Scientist: The target is a DUF4258 domain-containing protein from the Terrabacteria group: MTREEVEMVLMNPQQVMVEDDVLVAQSKRGEGLLRVIFVEIGNTKRILTLYWTNQVNRYWQEETNER

The starting antibody Fv, numbered sequentially along its heavy (HC) and light (LC) chains, is: VH: QVQLVQSGAEVKKPGSSVKVSCKASGGTSNEYIISWVRQAPGQGLEWMGWIFLPVGTPNYAQKFQGRVIITADESSNTAYMELNSLKSEDTAVYYCAKRDLGSSSSRRSSSSKYYDIWGQGTMVTVSS VL: DIVLTQTPLSLPVSLGDQASISCRSSQSLLNSRGTNLLHWYLQKPGQSPKLLIYKASNRDSGVPDRFSGSGSGTDFTLKISRVEAEDLGVYFCSQTYDGPRLTFGAGTKLELK

This is the structural model for those sequences.
């Protein structure tokens, strides 16, 4: 995963999933998703980890996007 | 339901190392965070570090930086914590605990519960 | 680092008493979305810690309603309306404001007088 891809997902994500203490910025890439796990500290985003997964149906659903 | 099962108790000499395993089973995914926490006898809980099981890049508490190695084996859904250069002060029960990253959120409006599943603990005794 | 200070460290009670445990954070645990990232655990003798309250006030599944959490920002309270024998043990507050870290207060031992 290139630096440009990470920046695109983090700054212009197709979806942002909200967890208790973290956020997940995610965008489709190939047959899967790029997922960037981060926290918001003040006005900044700190990346905790990032990965690619082929489990699109698990994470990429309309209910998780808009609500 | 996810279960975390840890390796058995260990007795170690000062200066040696210990590696504790934490196997996750019973879930539909391995996409969660494992934290390691220890508790010396009669003492409080002390966070050591975390790892996101699929990626294997750990994050360590500053106190343990340089002595602890946290790893993951994705194929076996197992996280490991290795503590080096053991001292008598490292005598403790070592726990793993898991946190989910929204793995089944199609009907959810909120995030998963936080560190609600813990391993049974592994007693590590460091004695001369 | 975020420091959590629990008071009291020891709380002797009789069964049926109300108990109150305080946790104070060195900095606010209220995130930008309005969530307090402060949690409570009970550890009974010989057992792993067990989640009681998450995000300041939400009871975990199966936790009796005699347990309640309150507070925001830097000051948090756990209350037990009527202490039962199975409530005895050590209570820890914990925070996750700075990521998935799991830092803890020193604990409050709830014990019989």
């Amino acid at each position: 995963m290139t630096r440009e891809e990470v920046e695109m997902v983090l700054m212009n994500p197709q979806q942002v999933m909200v967890e208790d203490d973290v956020l997940v910025a995610q965008s489709k890439r190939g047959e899967g998703l790029l997922r960037v796990i981060f926290v918001e500290i003040g006005n900044t985003k700190r990346i905790l980890t990032l990965y690619w997964t082929n489990q699109v149906n698990r994470y990429w659903q309309e209910e998780t996007n808009e609500r | 339901q996810v279960q975390l099962v840890q390796s058995g108790a260990e007795v170690k000499k000062p200066g040696s190392s210990v590696k504790v395993s934490c196997k996750a089973s019973g879930g539909t995914s391995n996409e969660y965070i494992i934290s390691w926490v220890r508790q010396a006898p009669g003492q409080g809980l002390e966070w050591m570090g975390w790892i996101f099981l699929p990626v294997g890049t750990p994050n360590y508490a500053q106190k343990f930086q340089g002595r602890v190695i946290i790893t993951a084996d994705e194929s076996s859904n197992t996280a490991y914590m290795e503590l080096n250069s053991l001292k008598s002060e490292d005598t403790a029960v070592y726990y793993c605990a898991k946190r989910d990253l929204g793995s089944s959120s199609s009907r959810r409006s909120s995030s998963s519960k936080y560190y609600d599943i813990w391993g049974q603990g592994t007693m590590v005794t460091v004695s001369s | 680092d975020i420091v959590l200070t629990q008071t009291p460290l020891s709380l002797p009670v009789s069964l049926g008493d109300q108990a109150s445990i305080s946790c104070r954070s060195s900095q606010s645990l209220l995130n930008s979305r309005g969530t307090n990232l402060l949690h409570w655990y009970l550890q009974k003798p010989g057992q792993s810690p067990k989640l009681l309250i998450y995000k300041a006030s939400n009871r975990d599944s199966g936790v009796p309603d005699r347990f309640s959490g309150s507070g925001s920002g830097t000051d948090f309270t756990l209350k037990i309306s009527r202490v039962e024998a199975e409530d005895l043990g050590v209570y820890f507050c914990s925070q996750t404001y700075d990521g998935p870290r799991l830092t803890f207060g020193a604990g409050t031992k709830l014990e019989l007088k």

Colleague: All structures and outcomes here are model predictions, untested by experiment.

Scientist: How would binding shift with HC S106T and LC N31D?

Colleague: It would likely weaken. HC Ser106, in CDR-H3, has no stable contact, while LC Asn31, in CDR-L1, grazes target Asp20. The mutant has no reliable pose; perhaps the new aspartate repels Asp20. We keep the starting design.

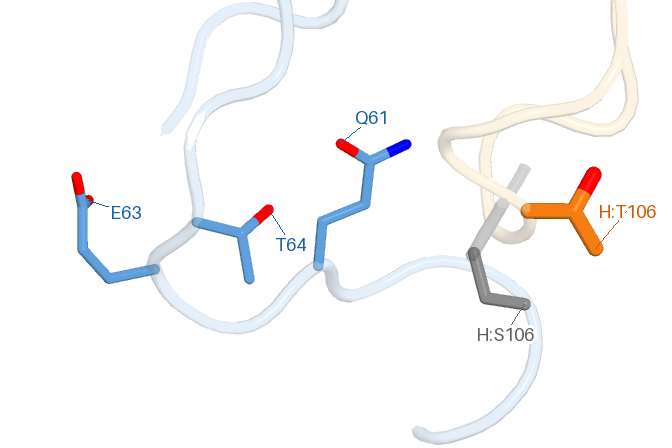
HC S106T with target Gln61, Glu63 and Thr64, showing the old side chain gray, the new orange and target residues blue. Only one of the repeated predictions is pictured each time, with dashes for its possible hydrogen bonds; the text follows the consensus of the predictions, so the two can differ.

Scientist: Say we engineer in HC E31D and LC P100F. Gain, loss or no real change?

Colleague: A large predicted gain, so both carry forward. In CDR-H1, the shorter Asp31 gives up hydrogen bonds to target Tyr51, Thr53 and Gln55, keeps Tyr59 and forms a salt bridge with Arg58. In CDR-L3, proline meets only target Leu48, whereas phenylalanine also covers hydrophobic Val22 and Ile37. The pose shifts, and LC Asp98 pairs with target Arg46. Either replacement could be responsible.

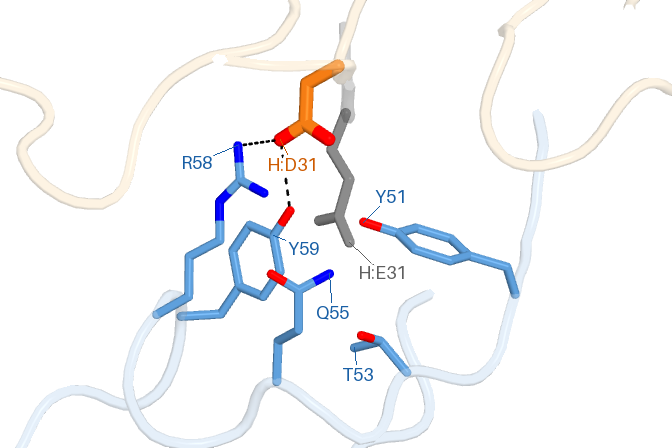
HC E31D with target Tyr51, Thr53, Gln55, Arg58 and Tyr59.

Scientist: Do HC P54L and V55P weaken binding?

Colleague: Yes, as modelled. In CDR-H2, Leu54 reaches target Tyr51, which Pro54 misses, but Pro55 loses valine's contact with that ring. HC Phe52 also leaves target Ile37. Proline at 55 may distort the loop.

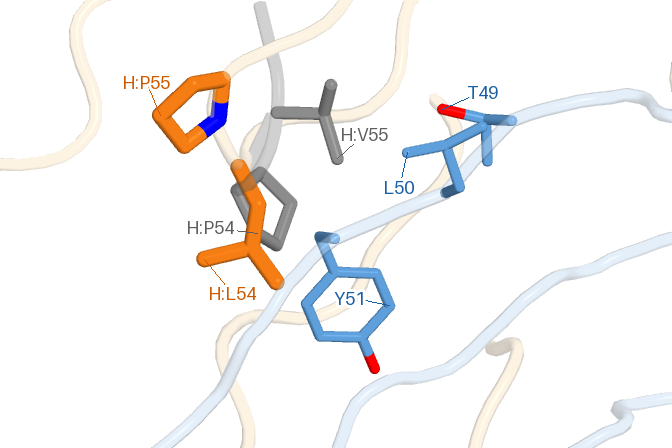
HC V55P and P54L with target Thr49, Leu50 and Tyr51.

Scientist: Tell me plainly whether HC P54L, HC S103K and LC T35N help or harm.

Colleague: They are predicted to help, and all join the best design so far. Leu54 again meets target Tyr51, now with Val55 intact. In CDR-H3, Ser103 has no lasting contact, but Lys103 hydrogen-bonds through its backbone to target Glu19, and neighboring Ser104 engages Glu19 and Arg35. In CDR-L1, Asn35 bonds to the backbone of target Asp20, which threonine only brushes. The credit can't be divided.

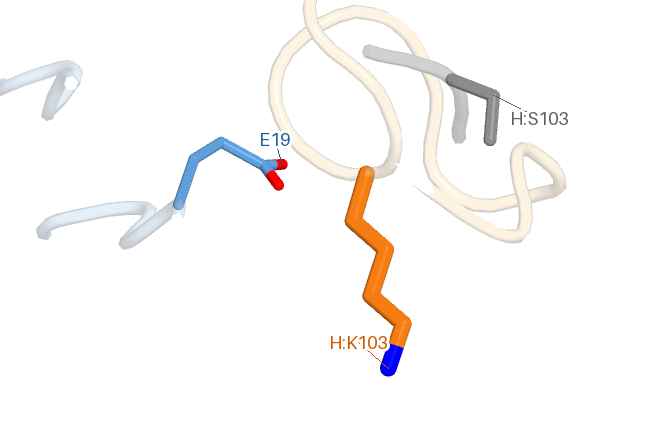
HC S103K with target Glu19, the old binder overlaid on the new pose.

Scientist: Is the HC L101I mutant an improvement?

Colleague: No, a predicted regression. In CDR-H3, leucine skims target Glu19, Val22 and Ile37. Isoleucine settles against Ile37, but HC Phe52 loses that residue and HC Ser104 loses hydrogen bonds. Branching nearer the backbone may unsettle the loop.

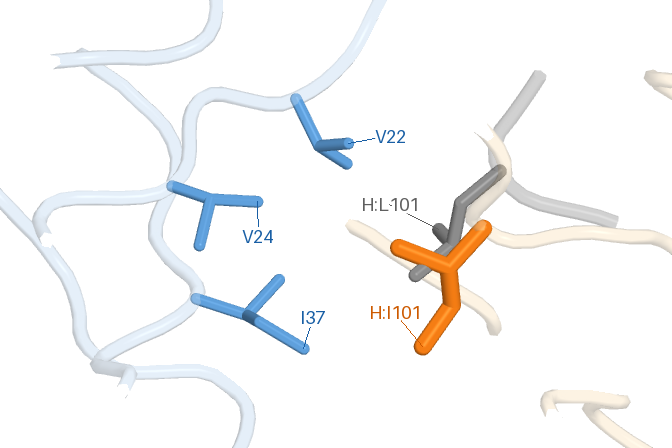
HC L101I with target Val22, Val24 and Ile37.

Scientist: How would binding shift with HC L54P and LC D98N?

Colleague: It would likely weaken sharply. Proline hardly reaches target Tyr51, where leucine rests, and neutral asparagine in CDR-L3 forfeits the salt bridge to target Arg46. Both losses plausibly matter.

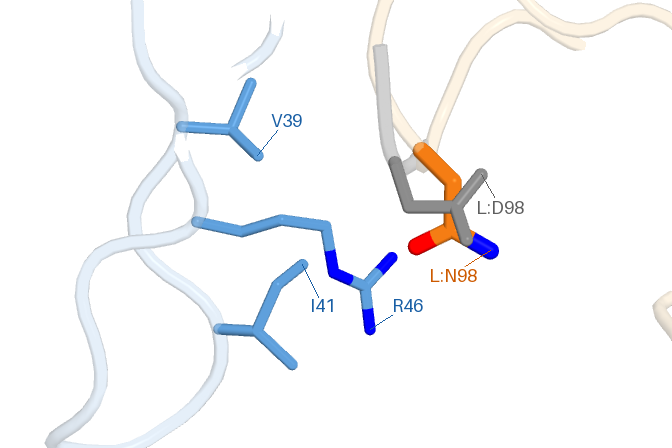
LC D98N with target Val39, Ile41 and Arg46.

Scientist: Say we put in HC R99L, HC R107G and LC F100P. Gain or loss?

Colleague: A large predicted loss, with no dependable pose. In CDR-H3, Arg99 pairs with target Asp21, and Arg107 bonds to the backbone of target Asn57 and Arg58. The mutant removes both charges along with the hydrophobic ring of LC Phe100, so no single cause stands out.

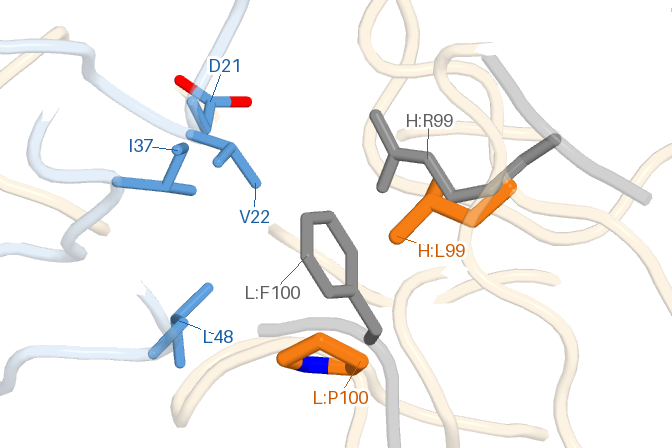
LC F100P and HC R99L with target Asp21, Val22, Ile37 and Leu48.

Scientist: Do HC D31V, HC L54M and LC K55R weaken binding?

Colleague: Yes, greatly, by prediction. Methionine still lies against target Tyr51, and arginine in CDR-L2 keeps lysine's salt bridge to target Asp20. Valine also touches Tyr51 but abandons aspartate's polar bonds to target Arg58 and Tyr59, making it my main suspect.

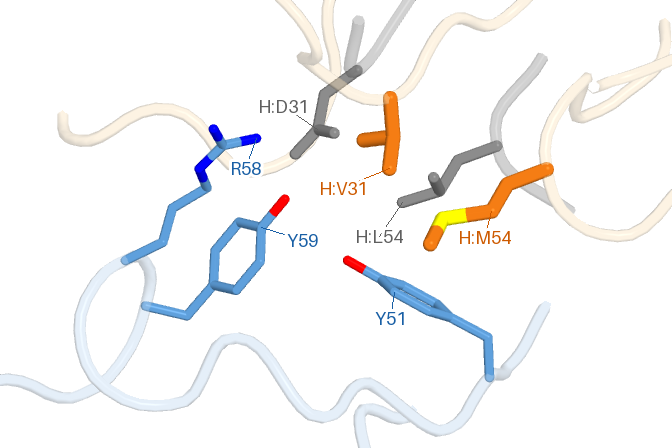
HC D31V and L54M with target Tyr51, Arg58 and Tyr59.

Scientist: Plainly, do HC R99K and LC R33K help or harm?

Colleague: The model says harm. HC Lys99 preserves the salt bridge to target Asp21, and LC Lys33, in CDR-L1, still leans on target Val18. Those contacts don't explain the decline, though HC Lys103 and Ser104 lose backbone hydrogen bonds nearby.

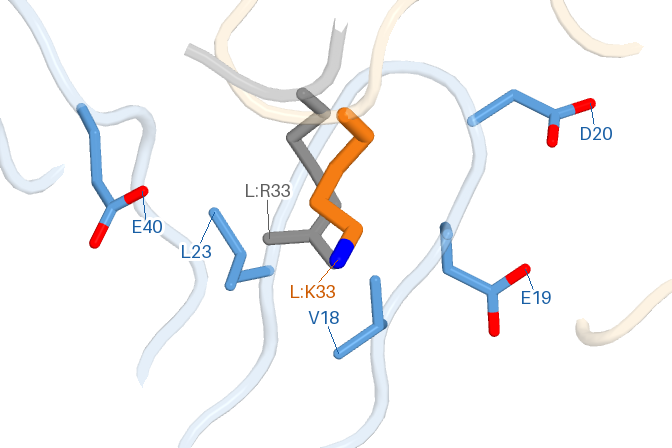
LC R33K with target Val18, Glu19, Asp20, Leu23 and Glu40.

Scientist: Is the mutant with HC R107I and LC G99W an improvement?

Colleague: No, a large predicted regression. In CDR-L3, glycine just grazes the target, while tryptophan spreads over its Asp21, Val22, Val39, Ile41 and Leu48. But HC Ile107 loses the bonds to target Asn57 and Arg58, and HC Ser104 detaches. Those losses may outweigh the packing, or tryptophan may be too bulky.

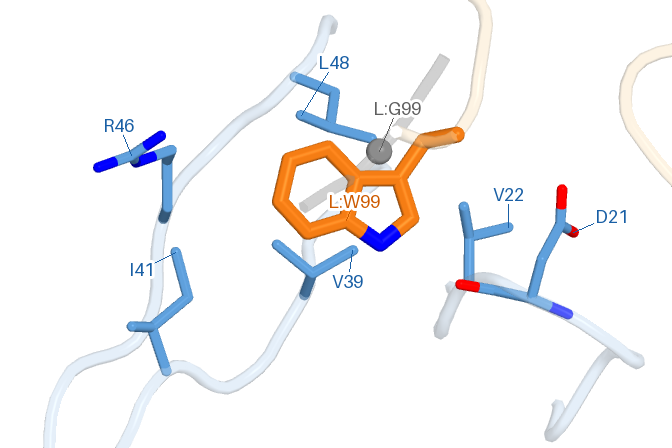
LC G99W with target Asp21, Val22, Val39, Ile41, Arg46 and Leu48.

Scientist: How would binding shift with HC S29T, HC S112A and LC L37I?

Colleague: It would likely weaken. In CDR-H1, threonine loses serine's hydrogen bond to target Arg58, a possible cause. HC position 112, in CDR-H3, has no stable contact either way, and isoleucine in CDR-L1 meets target Asp21 as leucine does. HC Lys103 and Ser104 also lose bonds.

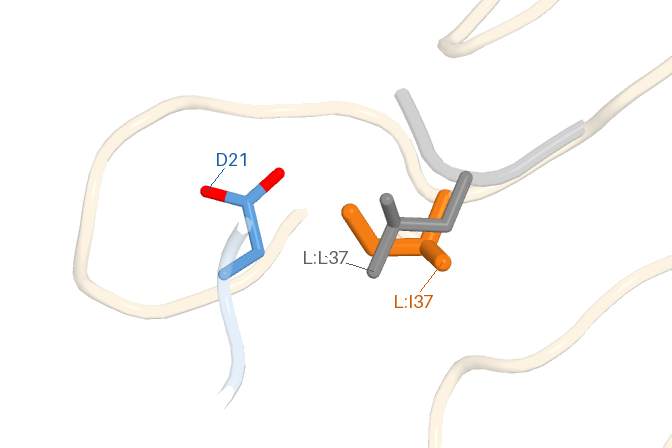
LC L37I with target Asp21.

Scientist: Say we make HC R99V alone. Gain, loss or no change?

Colleague: A large predicted loss. Short, uncharged valine cannot replace arginine's salt bridge to target Asp21. The pose moves and LC Lys55 picks up Asp21, but HC Lys103 and Ser104 release target Glu19. Arginine may help position CDR-H3.

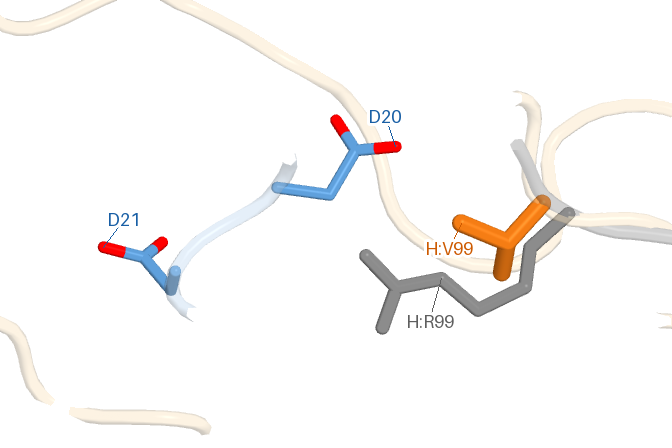
HC R99V with target Asp20 and Asp21.

Scientist: Do HC N30S and LC N31D weaken binding?

Colleague: Yes, severely in the model, leaving no trustworthy pose. HC Asn30, in CDR-H1, hydrogen-bonds to target Arg58, and LC Asn31 to the backbone of target Asp20. Both mutants with LC N31D lack a clear pose, suggesting charge repulsion, though neither isolates it.

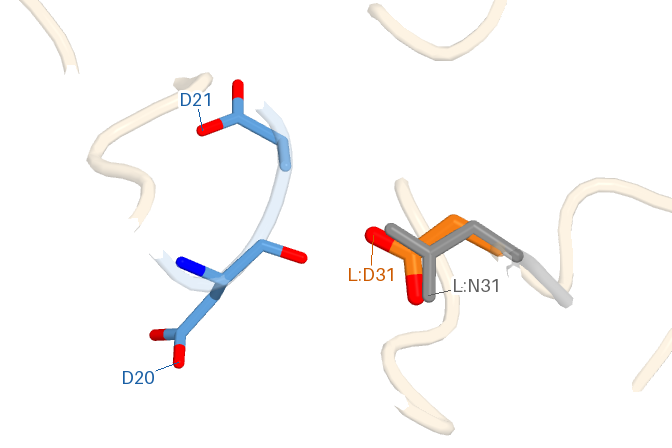
LC N31D with target Asp20 and Asp21, the mutant overlaid on the earlier design's pose.

Scientist: Tell me plainly whether LC D98N, G99E and F100L help or harm.

Colleague: They are expected to harm badly, and no convincing pose emerges. Together they neutralize the partner of target Arg46, put an acid near hydrophobic target Val39 and Leu48, and shrink the side chain covering target Val22 and Ile37. Any could contribute.

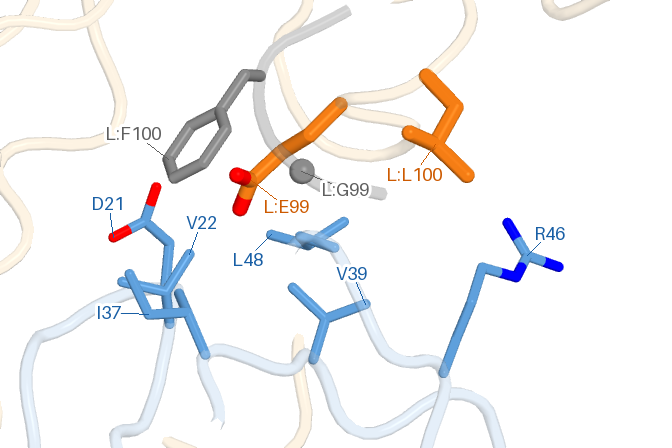
LC F100L and G99E with target Asp21, Val22, Ile37, Val39, Arg46 and Leu48, the mutant overlaid on the earlier design's pose.

Scientist: Is the LC N31S mutant an improvement?

Colleague: Yes, a predicted improvement, and it becomes the best design so far. Serine trades asparagine's bond to the backbone of target Asp20 for one to Asp21, while LC Arg33 and HC Tyr114 now bond to Asp20. A small neutral donor seems to suit this acidic loop, even though HC Arg99 loses its salt bridge.

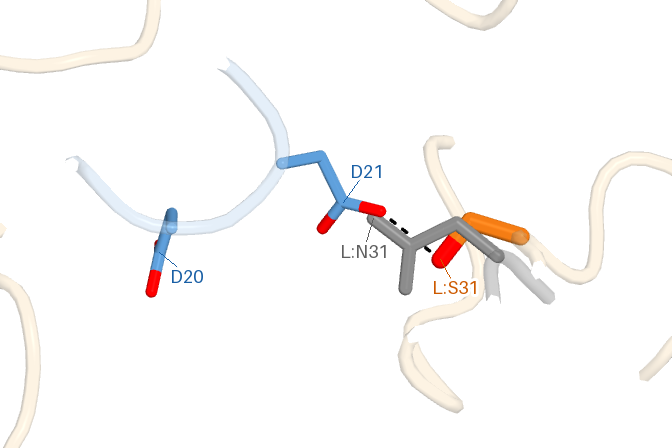
LC N31S with target Asp20 and Asp21.

Scientist: How would binding shift with HC V55P and R99K?

Colleague: It would likely weaken sharply. Pro55 touches target Thr49 as well as valine's partner Tyr51, but HC Phe52 leaves Tyr51, and HC Ser29 and Asn30 release target Arg58. Lys99 lacks even arginine's faint touch on target Val22. Both replacements appear in earlier setbacks, so either may be responsible.

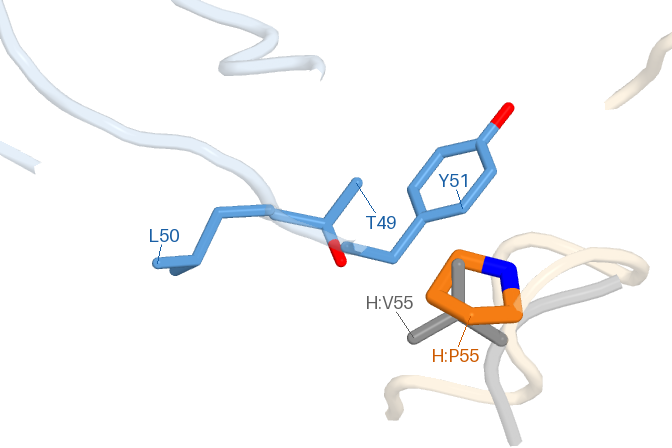
HC V55P with target Thr49, Leu50 and Tyr51.

Scientist: Which design is best overall?

Colleague: The one with HC E31D, P54L and S103K plus LC N31S, T35N and P100F. It is predicted to bind far better than the start, with moderate confidence in the interface: VH: QVQLVQSGAEVKKPGSSVKVSCKASGGTSNDYIISWVRQAPGQGLEWMGWIFLLVGTPNYAQKFQGRVIITADESSNTAYMELNSLKSEDTAVYYCAKRDLGKSSSRRSSSSKYYDIWGQGTMVTVSS VL: DIVLTQTPLSLPVSLGDQASISCRSSQSLLSSRGNNLLHWYLQKPGQSPKLLIYKASNRDSGVPDRFSGSGSGTDFTLKISRVEAEDLGVYFCSQTYDGFRLTFGAGTKLELK

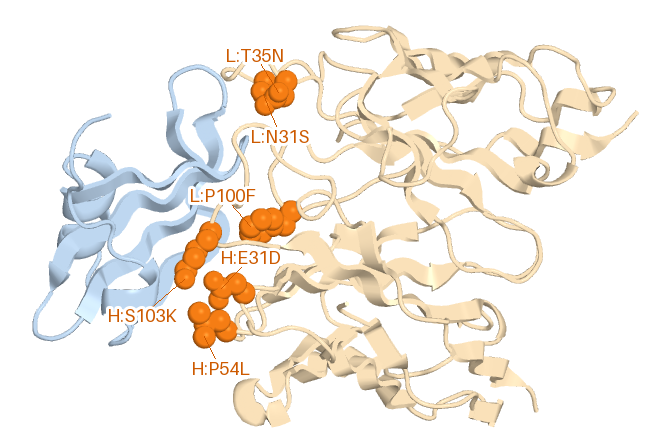
The final complex, with the target pale blue, the binder pale orange and side chains differing from the start as orange spheres.

Scientist: What does this target want from a binder?

Colleague: The predictions favor hydrophobic side chains on its strands: LC Phe100 over target Val22, Ile37 and Leu48, HC Trp50 on Leu48, and HC Phe52, Leu54 and Val55 around Tyr51. Its arginines suit acids, with LC Asp98 at Arg46 and HC Asp31 at Arg58, supported by hydrogen bonds from HC Ser29 and Asn30. Its acidic stretch from Glu19 to Asp21 suits donors and positive charges: LC Ser31, Arg33, Asn35 and Lys55, and HC Lys113 and Tyr114.

They also favor keeping HC Leu101 and HC Arg99, although the latter's salt bridge is absent in the final design. From combined replacements, and so less certainly, they argue against an acid at LC 31, proline at HC 55, removing HC Arg107, and neutralizing HC Asp31 or LC Asp98.